The starting design was a nanobody that lay across a mostly helical face of a DUF38 domain-containing protein from Caenorhabditis, touching it with all three CDR loops. The structures and effects on binding described here came from prediction, not measurement, and are best read as informed guesses.

Target sequence: MHLSTVFLVFLPTVAFSYSTTFDIQHTKEAYNLMILLKDSIDLDQIDALDAFVDPKFTWDDCKEIMGYAEYVRMLKIYSSAKAMNTNWSLEDSGTHMKENVLYFTIRHNYRKLAYYPDLHFEAKPLGKNGAYILTRGKSDRCGKLEEN

Starting nanobody: QVQLQESGGGLVQAGGSLRLSCAASGRTDNIETMGWFRQAPGKEREFVATILWGYGITYYTDSVKGRFTISRDNAKNTVYLQMNSLKPDDTAVYYCAAGDEIGYDRYDYEGYDYWGQGTQVTVSS

Computed backbone of the complex, before any changes:
């Protein structure tokens, strides 16, 4: 017990520890952002987005592209009416870092229903304390976000 | 692994104020949330307030909104609960709690991994 899993977690073995730690860390940060967004909506605390969403954030719902103010206004309407389905999970296989941008996908747990498209996000680190800030989001109705 | 030490409890008249402190020590670099729960005699431990360590976002139970303020001091690994306009119904043992995850059940004591020993707050009418 003392030799196996614990040592693999703490040993700097490049292949296993790096891959496992790296994947877990990126998935954890994406999961945290998903939970923060879900909680802001579920608790009707949309002003909390100021802590983890960039003021220049854009949301693409395939009919229009919203800036931060429009996105917040929309969320306040749906959150106060309790009309937003936040039964979400993180799609792990799409979570990755590229050129200091975190990419991830939120999937509705009712993925077999065409009513709930995947949500694609980009985020950047804030440079300290492990916090990230959302910079772009897109509904899957228009297809997936292109990586640059 | 993580040790939490509360301080600042005591006896106060209704309408008064108290400030609770909770210092974290040990393996604190994995803490994602810290907060306060309380337990009155014969009742279950209930959520009071929590703060997200990296983001600074705060959450409160409805009965304390506008009266209690949670905050943190990053340099001291310490969280505070400023309690104003105290009522007799606020009488309880207050527990500091910390968790390694930002989770769905942060309002439930089962969502926290580490606990302090508690500090008594008594509000006389």
């Amino acid at each position: 017990m003392h030799l196996s899993t614990v040592f693999l977690v703490f040993l700097p073995t490049v292949a296993f520890s790096y891959s496992t730690t790296f994947d877990i860390q990126h998935t954890k940060e994406a999961y945290n952002l998903m939970i923060l967004l879900k909680d802001s909506i579920d608790l009707d605390q949309i002003d909390a987005l100021d802590a983890f969403v960039d003021p220049k954030f854009t949301w693409d719902d395939c009919k229009e592209i919203m800036g931060y103010a429009e996105y917040v206004r929309m969320l306040k309407i749906y959150s106060s009416a309790k009309a937003m389905n936040t039964n979400w999970s993180l799609e792990d296989s799409g979570t990755h870092m590229k050129e200091n941008v975190l990419y991830f996908t939120i999937r509705h747990n009712y993925r077999k229903l065409a009513y709930y498209p995947d949500l694609h996000f980009e985020a950047k680190p804030l440079g300290k304390n492990g916090a990230y800030i959302l910079t772009r989001g897109k509904s899957d109705r228009c297809g997936k976000l292109e990586e640059n | 692994q993580v040790q939490l030490q509360e301080s600042g409890g005591g006896l106060v008249q209704a309408g008064g104020s108290l400030r609770l402190s909770c210092a974290a020590s040990g393996r604190t670099d994995n803490i994602e949330t810290m907060g306060w729960f309380r337990q009155a005699p014969g009742k279950e431990r209930e959520f009071v307030a929590t703060i997200l360590w990296g983001y600074g976002i705060t959450y409160y139970t409805d009965s304390v909104k506008g009266r209690f303020t949670i905050s943190r001091d990053n340099a001291k690994n310490t969280v505070y609960l400023q309690m104003n306009s105290l009522k007799p119904d606020d009488t309880a043992v207050y527990y500091c709690a910390a968790g390694d995850e930002i989770g769905y059940d942060r309002y439930d004591y089962e969502g926290y991994d580490y606990w302090g020993q508690g500090t008594q707050v008594t509000v006389s009418s």

Residues are numbered sequentially along each chain, not by an antibody scheme. In CDR1, E32 formed a salt bridge with target K28. In CDR2, Y55 nestled among the target's L33, L36, F52 and A131 and hydrogen-bonded to the backbone of its Y132. Nanobody I57 covered target L36, A48, A51 and F52, while Y59 lay against target L43 and Q45. CDR3 followed a target helix, with I102 on its N32, I35 and L36, Y104 on its I35 and K38, R106 paired with its D39, and Y107 on its L43. This nanobody served as the first parent sequence, meaning the best design so far, to which mutations were added and against which they were judged.

Design 1 carried N30Y+E32L+Y107W. In the parent sequence, N30 grazed target K28, E32 paired with that lysine, and Y107 rested on target L43. The combination was disfavored by the calculation. Y30 found no steady partner, L32 moved against target N129, and W107 stayed on target L43. The I31 backbone gained a hydrogen bond to target N129, but Y55 and I57 each lost a leucine contact. Giving up the charge pair may have contributed, though the three mutations could not be separated.

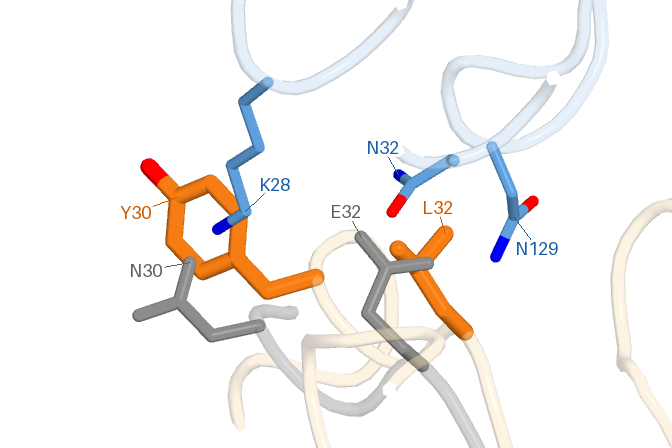
E32L and N30Y near target K28, N32 and N129, with old side chains in gray, new ones in orange and target residues in blue. Dashes in these pictures mark polar contacts in a single prediction; the text counts only contacts that most of the models share.

Design 2 introduced G54N in CDR2, where the glycine only brushed N129 and A131 in a target loop. The calculation favored this mutation, and the design became the parent sequence. N54 lay against target N129 and hydrogen-bonded to its backbone, although I102 lost contact with target I35. A short amide suits an exposed stretch of main chain, and the added bond plausibly explained the gain.

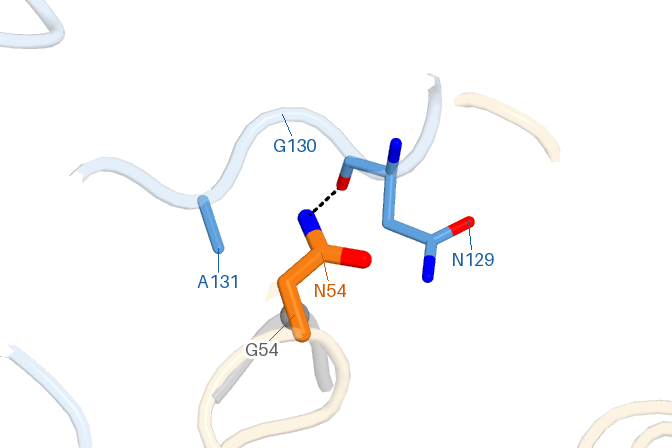
G54N beside target N129, G130 and A131.

Design 3 made the mutation I102Q in CDR3, replacing an isoleucine that now rested on target N32. It was disfavored and was not kept. Q102 reached both N32 and L36 of the target, so a loss of contact was not the explanation. A flexible, polar side chain may have been a poor match for this partly hydrophobic helix surface.

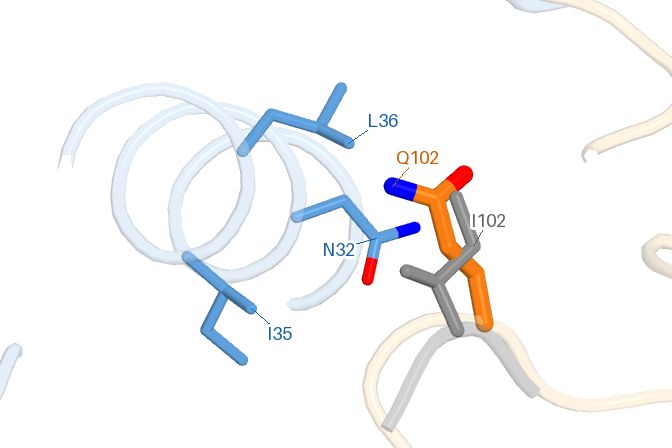
I102Q with target N32, I35 and L36.

Design 4 changed the same isoleucine, still on target N32, through I102V. The calculation was essentially indifferent, and I102 stayed. V102 touched target N32 and I35. Taken with the glutamine result, this suggested that branched, nonpolar character mattered more here than exact length.

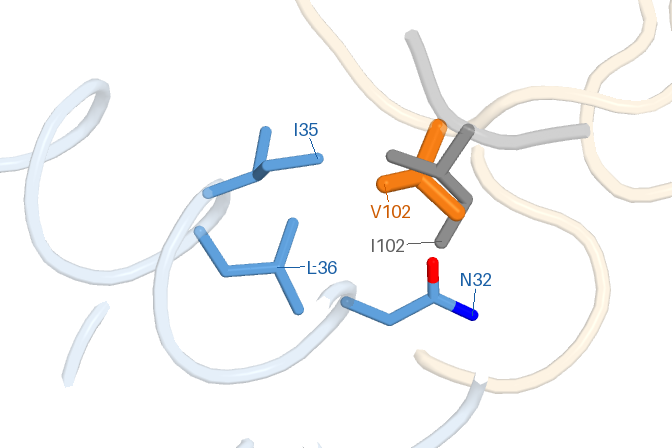
I102V with target N32, I35 and L36.

Design 5 combined N30S+Y55V. N30 had no steady partner, whereas Y55 contacted target L33, L36, F52 and A131 and bonded to the target's Y132 backbone. The pair was favored by the calculation and entered the parent sequence. The nanobody shifted, with V55 on target L36, A51 and F52 and S30 still free. I57 reached target S40, while T58 and Y59 formed hydrogen bonds to target Q45 and D39, respectively. The E32 salt bridge and the N54 hydrogen bond were lost. A smaller hydrophobic residue may have let CDR2 settle differently, but neither mutation was tested alone.

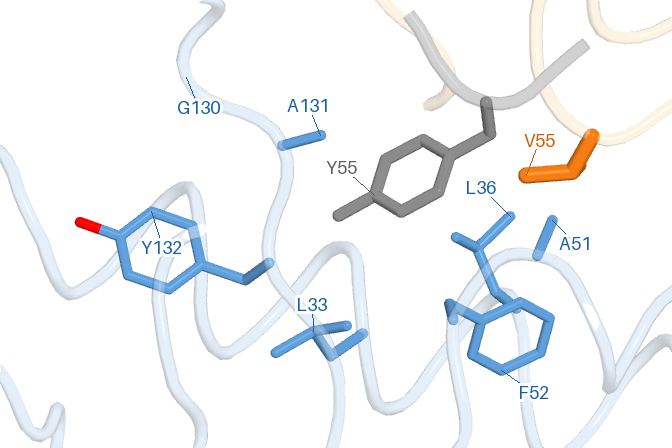
Y55V among target L33, L36, A51, F52, G130, A131 and Y132.

Design 6 carried V55Y+G103P+Y104M. V55 sat on target L36, A51 and F52, G103 had no regular contact, and Y104 leaned on target I35. The calculation disfavored the set, leaving the parent sequence unchanged. Y55 touched target L36 and F52 without recovering its backbone hydrogen bond, and neither P103 nor M104 engaged the target. I57 also left target S40, and I102 left target L36. Stiffening CDR3 while removing an aromatic ring may have loosened its hold on the helix.

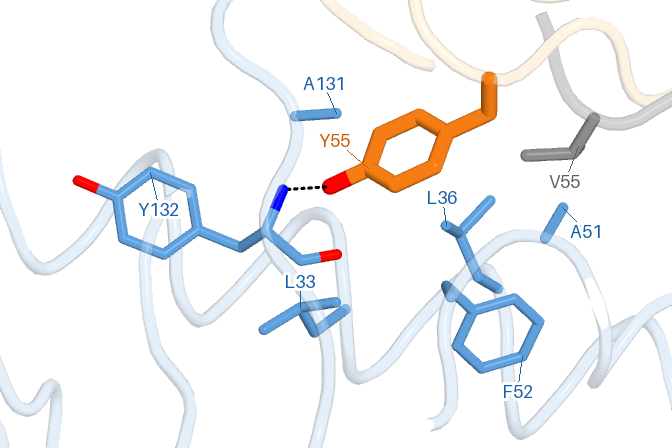
V55Y among target L33, L36, A51, F52, A131 and Y132.

Design 7 introduced I57W at a CDR2 position that contacted target L36, S40 and A48. This mutation was strongly disfavored and was dropped. The nanobody could no longer be placed reliably on the target, so no new contacts could be assigned. The space between the target helices probably accommodated a compact aliphatic group much better than a broad indole ring.

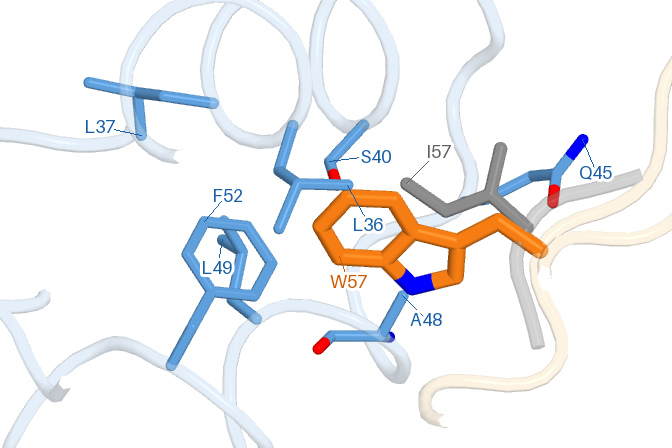
I57W, with the variant laid onto the earlier pose, near target L36, L37, S40, Q45, A48, L49 and F52.

Design 8 brought together Y59G+E101D+Y104K. Y59 lay on target D39 and L43 and hydrogen-bonded to the aspartate, E101 formed a salt bridge with target K28, and Y104 touched target I35. The calculation strongly disfavored the result, and the parent sequence stood. None of the new residues kept a steady contact, although E32 regained target K28. Removing two rings and shortening an acidic side chain probably cost more than that salt bridge could repay.

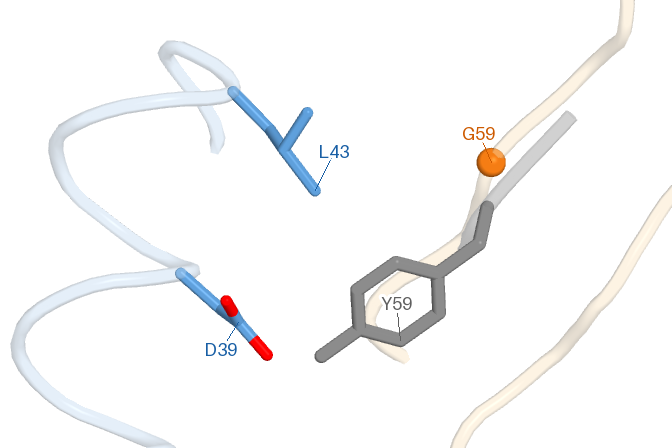
Y59G beside target D39 and L43.

Design 9 made the mutation R106P, replacing the CDR3 arginine that paired with target D39. It was disfavored by the calculation and set aside. The pose shifted, and P106 had no consistent partner. Proline offers neither a polar side chain nor a backbone NH to an aspartate, and it restricts the loop's shape, either of which could have mattered.

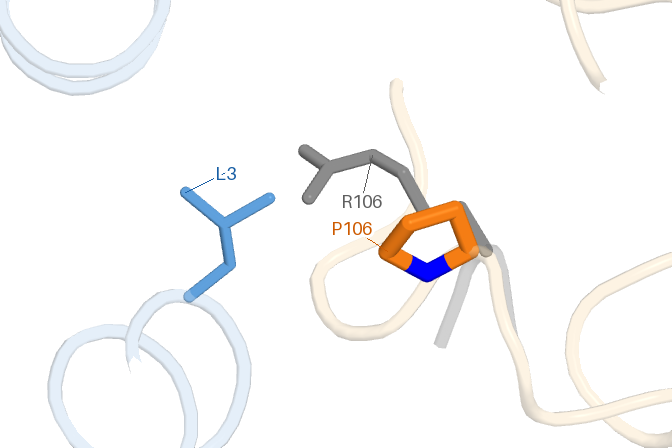
R106P, with the old nanobody laid onto the new pose and target L3 drawn.

Design 10 altered a stretch of CDR2 through V55I+G56N+I57K. V55 had contacted target L36, A51 and F52, G56 had skimmed target Q45, and I57 had rested on target L36, S40 and A48. The trio was strongly disfavored and was discarded. No dependable binding pose emerged. Placing a charged lysine in largely hydrophobic surroundings was a plausible cause, though the other mutations may have shared responsibility.

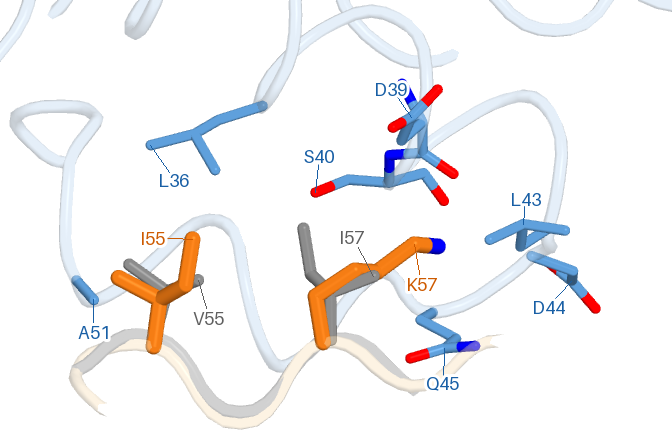
I57K and V55I, with the variant laid onto the earlier pose, near target L36, D39, S40, L43, D44, Q45 and A51.

Design 11 paired L52Y+G103P. L52 in CDR2 made only glancing contact with target L36, and G103 had no steady partner. The calculation disfavored the pair, and neither was retained. Y52 lay on target L36 and D39 and hydrogen-bonded to the latter. P103 grazed target Y31, to which the Y104 backbone now bonded. However, Y59 lost target D39 and T58 lost its bond to target Q45. The new tyrosine seemed to displace an existing partner of the aspartate, although the proline could also have been responsible.

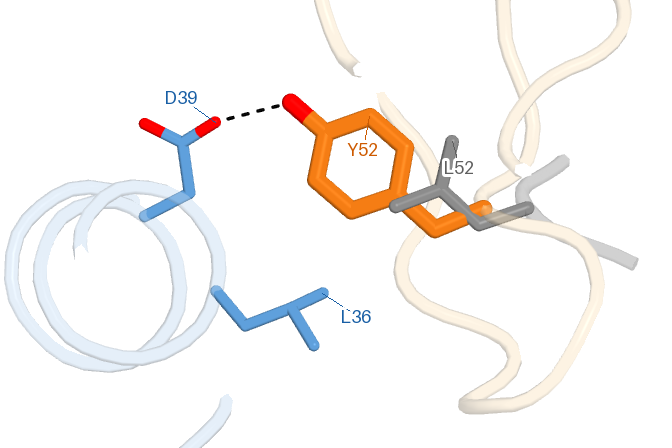
L52Y beside target L36 and D39.

Design 12 introduced G56P at the CDR2 glycine that lightly touched target Q45. It was neither favored nor disfavored to any clear degree, so the glycine remained. P56 settled against target A48. The loop apparently tolerated the ring, but the small nonpolar contact brought no evident benefit.

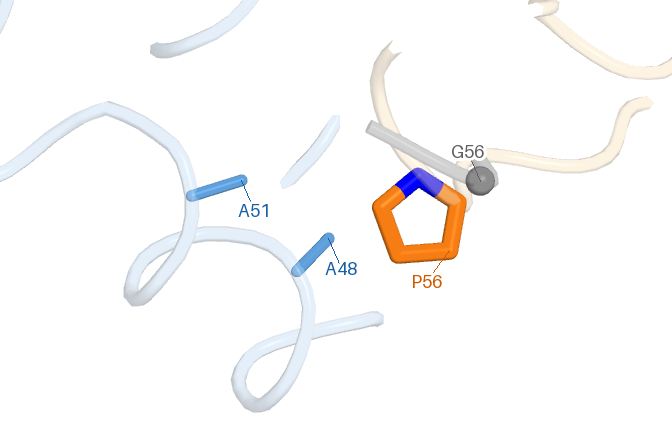
G56P beside target A48 and A51.

Design 13 carried I57F+I102Q, replacing one isoleucine on target L36, S40 and A48 and another on target N32 and L36. These mutations were strongly disfavored and were not adopted. The prediction yielded no trustworthy pose. I102Q alone had carried a milder penalty in an earlier parent sequence, so the phenylalanine probably added to it, consistent with limited room at position 57.

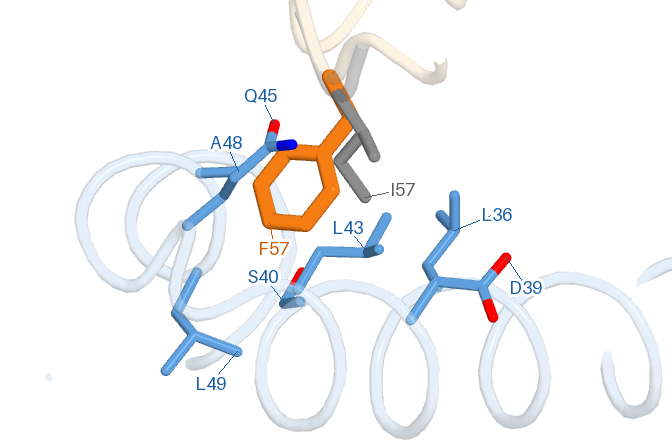
I57F, with the variant laid onto the earlier pose, near target L36, D39, S40, L43, Q45, A48 and L49.

Design 14 combined Y59F+E101D+Y104H. Y59 had bonded to target D39 and covered target L43, E101 had paired with target K28, and Y104 had met target I35. The calculation strongly disfavored this set, and the parent sequence was kept. The nanobody's position became uncertain. Although each mutation was fairly conservative, together they removed two tyrosine hydroxyls and shortened the reach of a charge. Their individual costs remained unknown.

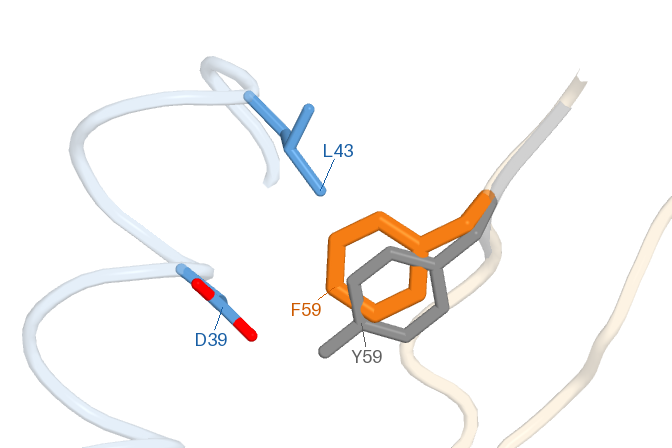
Y59F, with the variant laid onto the earlier pose, beside target D39 and L43.

Design 15 carried I31L+V55Y+R106S. I31 had no steady target contact, V55 sat on target L36, A51 and F52, and R106 formed a salt bridge with target D39. The combination was favored by the calculation and became the parent sequence. The pose shifted, and S106 hydrogen-bonded to target D39 through both its side chain and its backbone. Y55 recovered target L33, A131 and the Y132 backbone bond, while L31 stayed free. The E32 salt bridge and N54 hydrogen bond returned, and framework F47 met target L43, although I57 left target S40 and A48. Since V55Y had also appeared in a disfavored design, its value probably depended on its companions. Serine may have let CDR3 approach more closely, but no design isolated that effect.

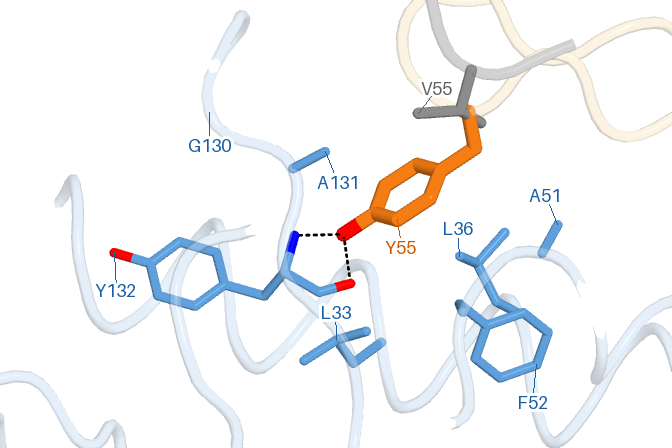
V55Y, with the old nanobody laid onto the new pose, among target L33, L36, A51, F52, G130, A131 and Y132.

Design 15 was the best overall, strongly favored over the start and with a confidently predicted interface. Position 55 having returned to tyrosine, its net mutations were N30S+I31L+G54N+R106S.

Final nanobody: QVQLQESGGGLVQAGGSLRLSCAASGRTDSLETMGWFRQAPGKEREFVATILWNYGITYYTDSVKGRFTISRDNAKNTVYLQMNSLKPDDTAVYYCAAGDEIGYDSYDYEGYDYWGQGTQVTVSS

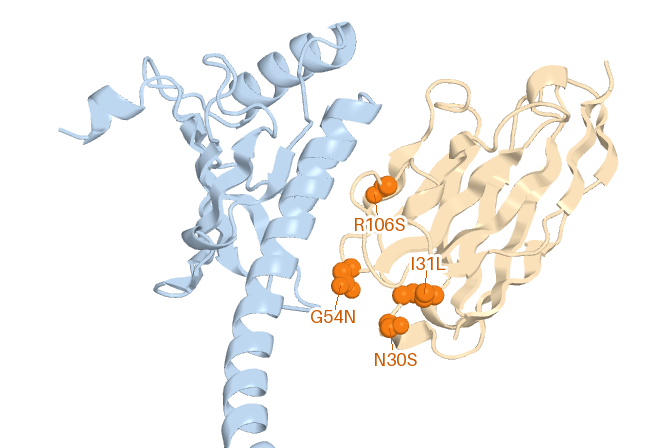
The final complex, with the target in pale blue, the nanobody in pale orange and side chains that differ from the start as orange spheres.

The predictions favored a binder that covered the target's hydrophobic patch of L33, L36, A51 and F52 and made polar contacts around its rim. On that patch, nanobody position 57 was best left as isoleucine, while position 55 accepted tyrosine or valine depending on the pose. At the rim, N54 supplied an amide to the target's N129 backbone, and E32 paired with target K28. Y59 spanned target D39, S40, L43 and Q45, with framework Y60 and K65 also bonding to that region. Along the target helix, the calculation preferred isoleucine or valine at 102 and retained Y104 against target M34, I35, K38 and W88. It also favored a hydrogen-bond donor at 106 facing target D39, with Y107 alongside on target D42 and L43.

The predictions argued against aromatic bulk at 57, glutamine at 102 and proline at 106. Lysine at 57, proline at 103, aspartate at 101 and replacements of Y59 or Y104 appeared only in disfavored combinations, so they warranted caution without being individually to blame.